# Designing a minibinder against Tautonia IacP

The target was IacP, a putative acyl carrier protein from Tautonia; the sequence used may represent one domain of it. Its site was a largely helical surface of leucine, valine, alanine and methionine side chains, flanked by acidic and polar residues.

Target sequence: MSDQDLLSSVSGAIRSCSEVARDLAIDPHSRLVEDLSLDSLDLVAVMMHLQDEHAIELDLDAVPGFEVVSDLMTELARQVRPRAA

Starting binder: SRRRELERRQRAFERRRVQLISNLPKIPDLKAQAERKMEVARREGTPEAAREIAWLQRAYPLLQEIAREDTAELPEVEAILEELAEALEELS

Co-folded model of the target and the binder:
């Protein structure tokens, strides 16, 4: 997936799961908590949405390290990439 | 100023209060979604379905913990807002 496809997917999931973030500008540098007001529940909901969209499992142990939108994009890219080709 | 500082804190806690209240219906919705996904996955019986079930089984207790934490936080935020309102009234 391209970076634009990753951003579109992640931002769509965020807007679907958070009414506060629905009308906000979202870019790779947007801070999940400080800019988008996402809490732990929102992040779990976003992960479940992305898992449905892409038929993958995102790493729950990576969640504490998620600070910006690009962190989610990176985790999504890692999981949609073919394993050890 | 002191007034501006108190007003900034008040707005921040008001946003948190709204978020906590909005979380109330989200948790049971996510738990129901997880249960439906696990039911479907059990019928498929594929390795992919098994991984999804394992993920959901880990996520479920996290949702329960979040519910307990949010339930405890809401009255704390409401108490802070009451204190801020009293402090602002005293400055008027």
């Amino acid at each position: 997936m391209s970076d634009q496809d990753l951003l579109s997917s992640v931002s769509g999931a965020i807007r679907s799961c958070s009414e506060v973030a629905r009308d906000l500008a979202i870019d790779p540098h947007s801070r999940l908590v400080e800019d988008l007001s996402l809490d732990s529940l929102d992040l779990v909901a976003v992960m479940m949405h992305l898992q449905d969209e892409h038929a993958i499992e995102l790493d729950l142990d990576a969640v504490p390290g998620f600070e910006v939108v690009s962190d989610l994009m990176t985790e999504l890219a890692r999981q949609v990439r073919p394993r050890a080709a | 100023s002191r007034r501006r500082e108190l007003e900034r804190r008040q707005r921040a806690f008001e946003r948190r209060r709204v978020q906590l209240i909005s979380n109330l219906p989200k948790i049971p919705d996510l738990k129901a979604q997880a249960e439906r996904k696990m039911e479907v996955a059990r019928r498929e019986g594929t390795p992919e379905a098994a991984r999804e079930i394992a993920w959901l089984q880990r996520a479920y207790p996290l949702l329960q913990e979040i519910a307990r934490e949010d339930t405890a936080e809401l009255p704390e935020v409401e108490a802070i807002l009451e204190e801020l309102a009293e402090a602002l009234e005293e400055l008027s």

The 92-residue binder met this site with helices 1 and 2. Each round altered the template, meaning the best design up to that point. All structures and effects on binding were computational predictions, not measurements.

## Round 1: Trp55Phe

With Trp55Phe, in helix 2, the modelled interface deteriorated sharply. The tryptophan had rested against target Met47, Met48, Gln51, Glu57 and Leu60, with hydrogen bonds to Gln51 and the Leu58 backbone. Phenylalanine kept most of this packing but lost Glu57 and the hydrogen bonds. Its ring is smaller and lacks the indole NH, which probably made it a poor substitute.

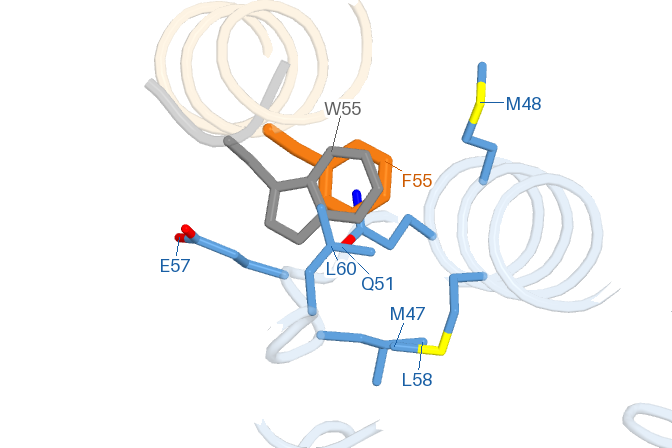
Trp55Phe, with the old side chain gray, the new one orange, and target Met47, Met48, Gln51, Glu57, Leu58 and Leu60 blue. Dashes in these pictures mark polar contacts in a single prediction; the description keeps to bonds found in a majority of the models.

## Round 2: Gln19Asn and Leu62Phe

Pairing Gln19Asn in helix 1 with Leu62Phe in helix 2 was expected to reduce affinity greatly. The shorter asparagine retained hydrogen bonds to the target's Ser37 backbone and Asp42, but no longer lay against Asp39. Phe62 kept the leucine's contact with target Leu60 and added Val44, while binder Lys26 left target Leu41. These modest shifts did not readily explain so large a loss.

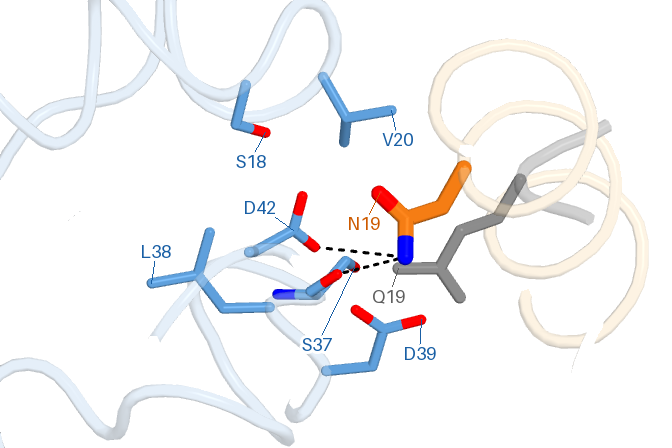
Gln19Asn beside target Ser37, Asp39 and Asp42.

## Round 3: Gln19Ile and Trp55Ser

When Gln19Ile and Trp55Ser were combined, the modelled interface deteriorated severely, and the binder could not be placed reliably. Isoleucine cannot supply glutamine's side-chain hydrogen bonds to target Ser37 and Asp42, and serine is far too small to cover the target patch around Met47, Met48 and Leu60. Either loss could have contributed.

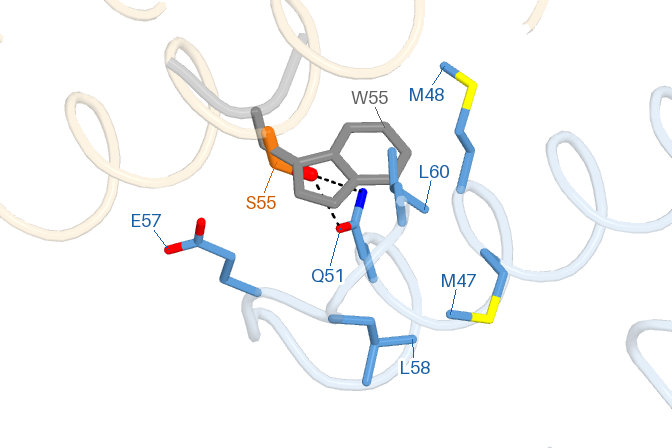
Trp55Ser with target Met47, Met48, Gln51 and Leu60.

## Round 4: Lys26Glu and Leu63Phe

A large reduction in affinity was predicted for Lys26Glu in helix 1 with Leu63Phe in helix 2. The lysine had lain against target Leu41 and formed a salt bridge with Asp42; glutamate lost the bridge and only grazed Leu41. Phe63 still met target Val44, but binder Leu30 and Gln33 parted from target Met48. Charge reversal, the bulkier ring, or both may have unsettled the fit.

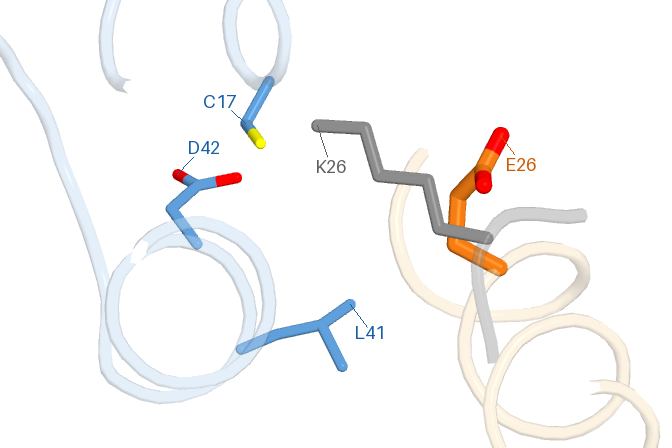
Lys26Glu near target Cys17, Leu41 and Asp42.

## Round 5: Leu30Gly and Leu62Arg

Leu30Gly in helix 1, together with Leu62Arg, made the modelled interface deteriorate badly, leaving no trustworthy bound arrangement. Leu30 had covered target Leu41, Ala45 and Met48, and Leu62 had touched target Leu60. Glycine removes the side chain and tends to loosen helices, while arginine brings charge to a nonpolar contact. Both were plausible causes.

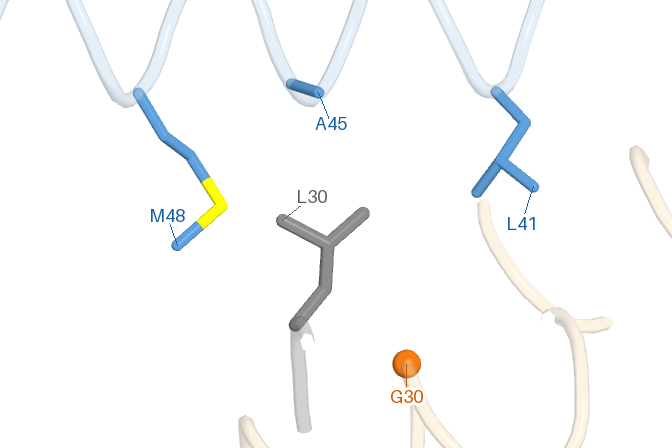
Leu30Gly with target Leu41, Ala45 and Met48.

## Round 6: Ala59Val

Ala59Val, in helix 2, improved the modelled interface. Alanine had only brushed target Leu60, whereas valine settled against target Val44. Elsewhere, binder Gln19 gained a hydrogen bond to target Asp39. The extra methyl groups probably filled spare room over the nonpolar surface. This variant replaced the starting design as the template.

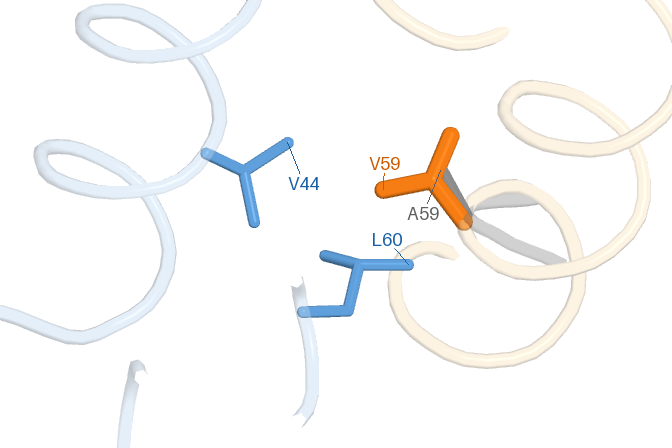
Ala59Val beside target Val44 and Leu60.

## Round 7: Lys26Arg and Pro61Glu

The combination of Lys26Arg and Pro61Glu was expected to enhance affinity. In the current template, Lys26 simply leaned on target Leu41. Arginine kept that contact and added a salt bridge to target Asp42 and a hydrogen bond to the Cys17 backbone, as its broad guanidinium group allows. Binder Val59 shifted from target Val44 to Met48, and target Gln51 now hydrogen-bonded to binder Lys37 and Glu52 instead of Trp55.

Position 61 had no lasting target contact before or after, although removing proline may have steadied helix 2. Credit could not be divided, and both changes joined Ala59Val in the template.

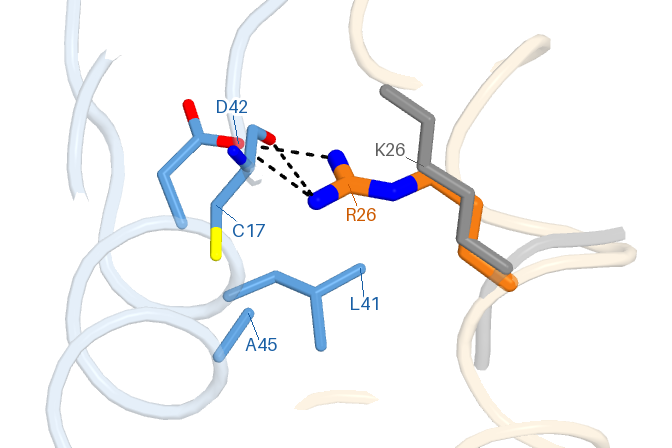
Lys26Arg among target Cys17, Leu41, Asp42 and Ala45.

## Round 8: Gln19Ser and Ile27Phe

Gln19Ser and Ile27Phe, both in helix 1, left predicted affinity about the same and were not adopted. Serine gave up the hydrogen bond to the target's Ser37 backbone and scarcely reached Asp39. Phenylalanine lay against target Leu41, as isoleucine had. Binder Asp70 also ceased to sit near the like-charged target Asp39, so small losses and gains may have cancelled.

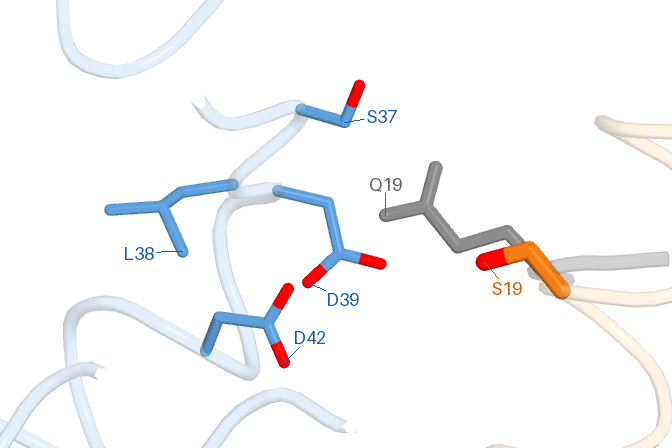
Gln19Ser near target Ser37, Leu38, Asp39 and Asp42.

## Round 9: Arg26Glu and Leu62His

The modelled interface held roughly level under Arg26Glu and Leu62His, so the template stood. Glutamate stayed against target Leu41 but lost the links to Cys17 and Asp42. Binder position 62 moved from target Val44, its partner in this template, to Leu60. Unless histidine compensated, the arginine's polar contacts were dispensable, which cautioned against blaming round 4 on charge reversal alone.

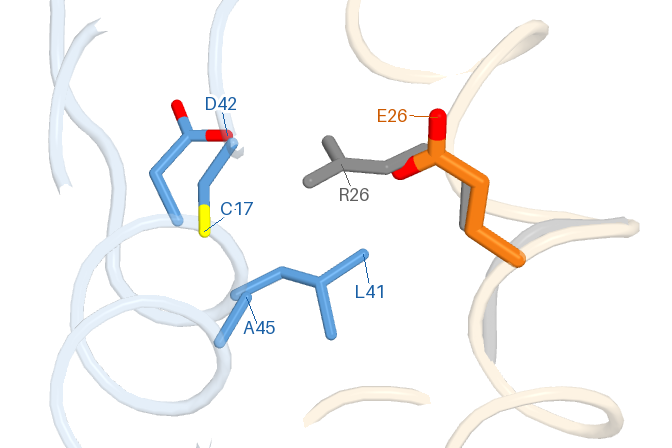
Arg26Glu with target Cys17, Leu41, Asp42 and Ala45.

## Round 10: Gln19Asp and Leu30Ile

Gln19Asp with Leu30Ile was expected to reduce affinity. Aspartate lost glutamine's hold on target Ser37 and Asp39, and binder Arg16 lost its salt bridge to that same Asp39. Isoleucine retained target Leu41 and Met48 but missed Ala45. Repulsion from the acidic loop was a reasonable explanation, though the different branching at position 30 could also have mattered.

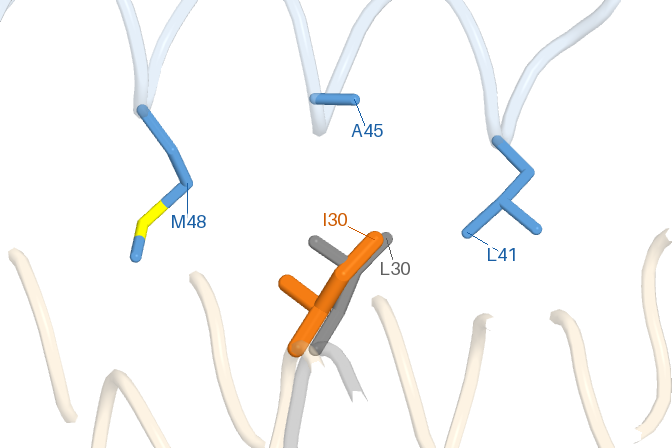
Leu30Ile beside target Leu41, Ala45 and Met48.

## Round 11: Gln33Glu

Gln33Glu, in helix 1, made no appreciable difference to the modelled interface and was not kept. Glutamate rested on target Met48 just as glutamine had, while binder Leu62 switched from target Val44 to Leu60. The two side chains are similar in shape, suggesting that this contact depended little on charge.

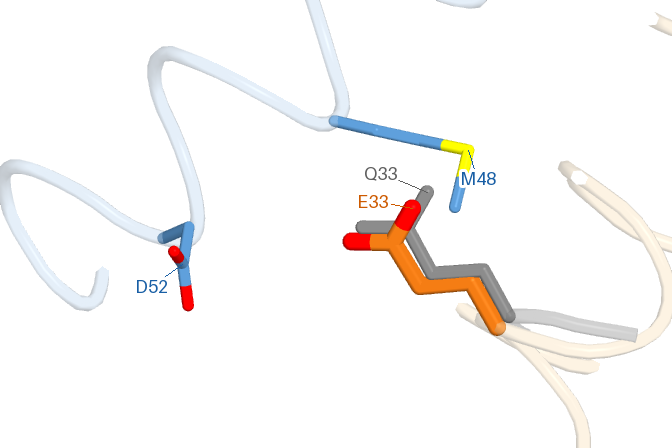
Gln33Glu near target Met48 and Asp52.

## Round 12: Arg51Tyr

Predicted affinity was essentially unchanged by Arg51Tyr in helix 2. Arginine had only skimmed target Glu57 in the template, and tyrosine made fuller contact with it. Laying a ring against a charged loop residue probably offered little reward, and the template kept arginine.

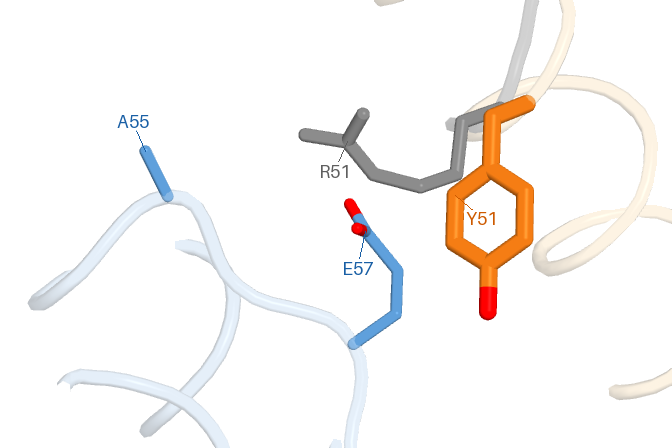
Arg51Tyr beside target Ala55 and Glu57.

## Round 13: Asn23Glu

After the single change Asn23Glu, in helix 1, the modelled interface deteriorated steeply. Asparagine had hydrogen-bonded to target Asp39 while touching Leu41. Glutamate still touched Leu41 but set a negative charge beside Asp39. That aspartate lost binder Arg16 and Gln19 and paired with binder Arg26 instead, and Gln19 also released the target's Ser37 backbone. Repulsion most likely disrupted the polar network around this loop.

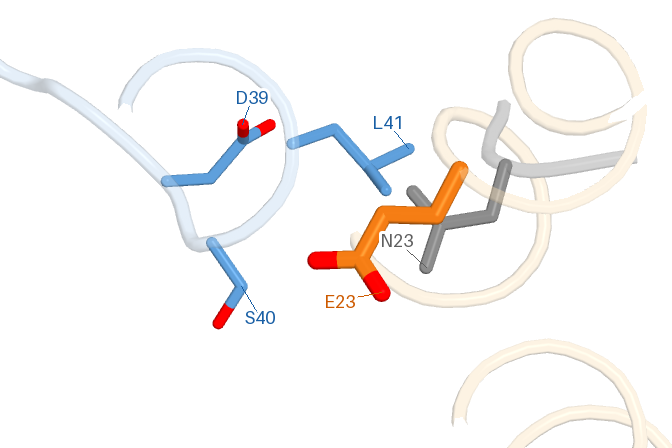
Asn23Glu near target Asp39, Ser40 and Leu41, with the old binder laid onto the new pose.

## Round 14: Arg58Leu and Ile66Pro

Two helix 2 changes, Arg58Leu and Ile66Pro, were expected to reduce affinity drastically, and no dependable model of the complex emerged. Arg58 had lain against target Leu60, and Ile66 against target Ser40 and Leu41. Proline lacks the backbone NH used in helical hydrogen bonds and may have distorted this segment, but its effect was not separated from that of Arg58Leu.

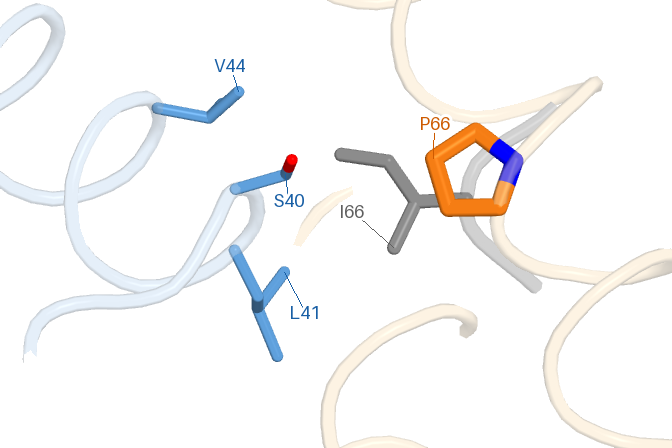
Ile66Pro near target Ser40, Leu41 and Val44, with the variant laid onto the earlier design's pose.

## Round 15: Glu52Pro

With Glu52Pro, in helix 2, the modelled interface neither improved nor deteriorated noticeably, and the template stayed. Proline lost the hydrogen bond to target Gln51 and made only glancing contact with Gln51 and Glu57. Binder Arg51 gained a hydrogen bond to target Gln79 but approached the like-charged Arg83. Proline may have been tolerated because it sat early in the helix.

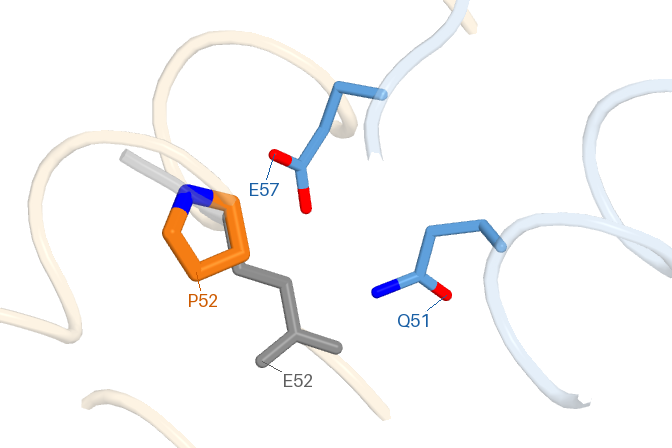
Glu52Pro beside target Gln51 and Glu57.

## Round 16: Leu30Phe

Leu30Phe was expected to leave affinity much as it was, and was not carried forward. Phenylalanine covered the same target residues as leucine: Leu41, Ala45 and Met48. This nonpolar patch apparently had room for a ring but offered nothing extra for it.

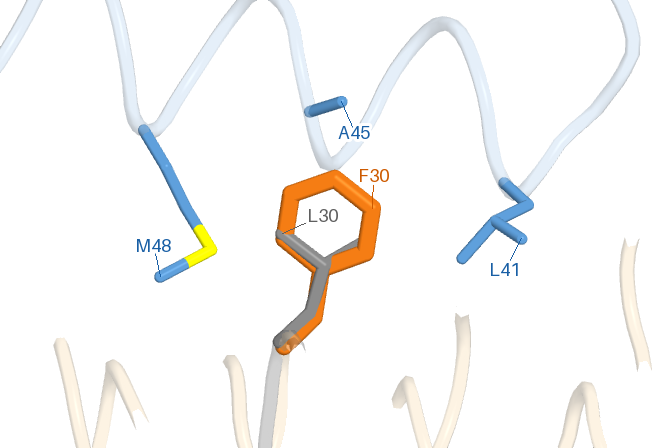
Leu30Phe with target Leu41, Ala45 and Met48.

## Round 17: Trp55Arg and Leu62Tyr

Under Trp55Arg and Leu62Tyr, the modelled interface deteriorated greatly. Arginine hydrogen-bonded to target Gln51 but lost all the tryptophan's packing and its bond to the Leu58 backbone. Binder Lys37 and Glu52 released target Gln51, and binder Arg58 left target Leu60. Tyr62 preserved the leucine's contact with target Val44, so loss of the indole was the likelier cause, consistent with round 1.

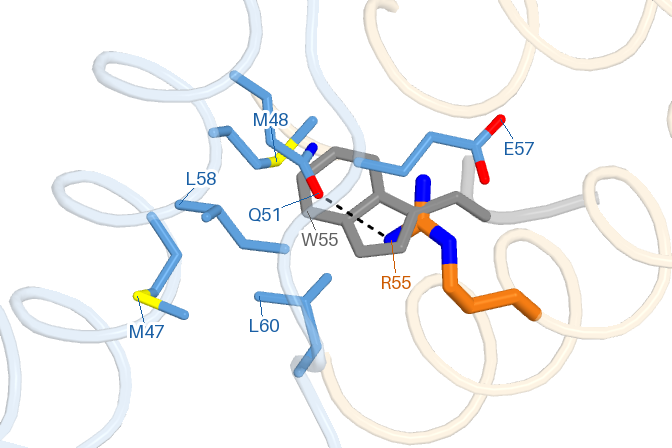
Trp55Arg among target Met47, Met48, Gln51, Leu58 and Leu60.

## The final design and what the target wants

The best design was the round 7 template, carrying Lys26Arg, Ala59Val and Pro61Glu. Its interface was modelled with confidence and was greatly improved over the start.

Final binder: SRRRELERRQRAFERRRVQLISNLPRIPDLKAQAERKMEVARREGTPEAAREIAWLQRVYELLQEIAREDTAELPEVEAILEELAEALEELS

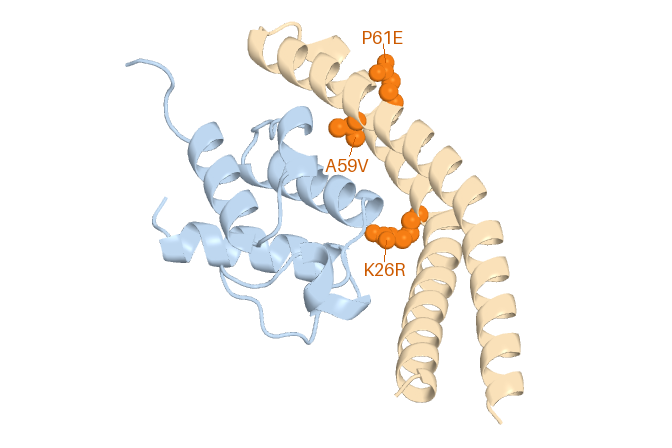
The final complex, with the target pale blue, the binder pale orange, and side chains that differ from the start as orange spheres.

The predictions favored nonpolar coverage of target Leu41, Val44, Ala45, Met47, Met48 and Leu60. The clearest preference was for tryptophan at binder position 55, combining broad packing with a hydrogen bond to the target backbone. Valine was preferred to alanine at 59, and leucine or phenylalanine served at 30. Binder Ile27, Leu62, Leu63 and Ile66 completed this surface, although none was changed alone.

Around it, the predictions favored hydrogen-bond donors and positive charges facing the target's acids: binder Arg16 and Asn23 at target Asp39, with binder Gln19 alongside, and binder Lys37 at target Asp52. Binder Arg26 suited target Asp42, but its benefit was seen only together with Glu61, and it appeared replaceable. Binder positions 33, 51 and 52 tolerated the changes tried.

The predictions argued against replacing Trp55, even with phenylalanine, and against acidic side chains facing target Asp39, at binder position 23 and probably 19. Glycine at 30, phenylalanine at 63 and proline at 66 also looked risky, though that evidence came only from paired changes.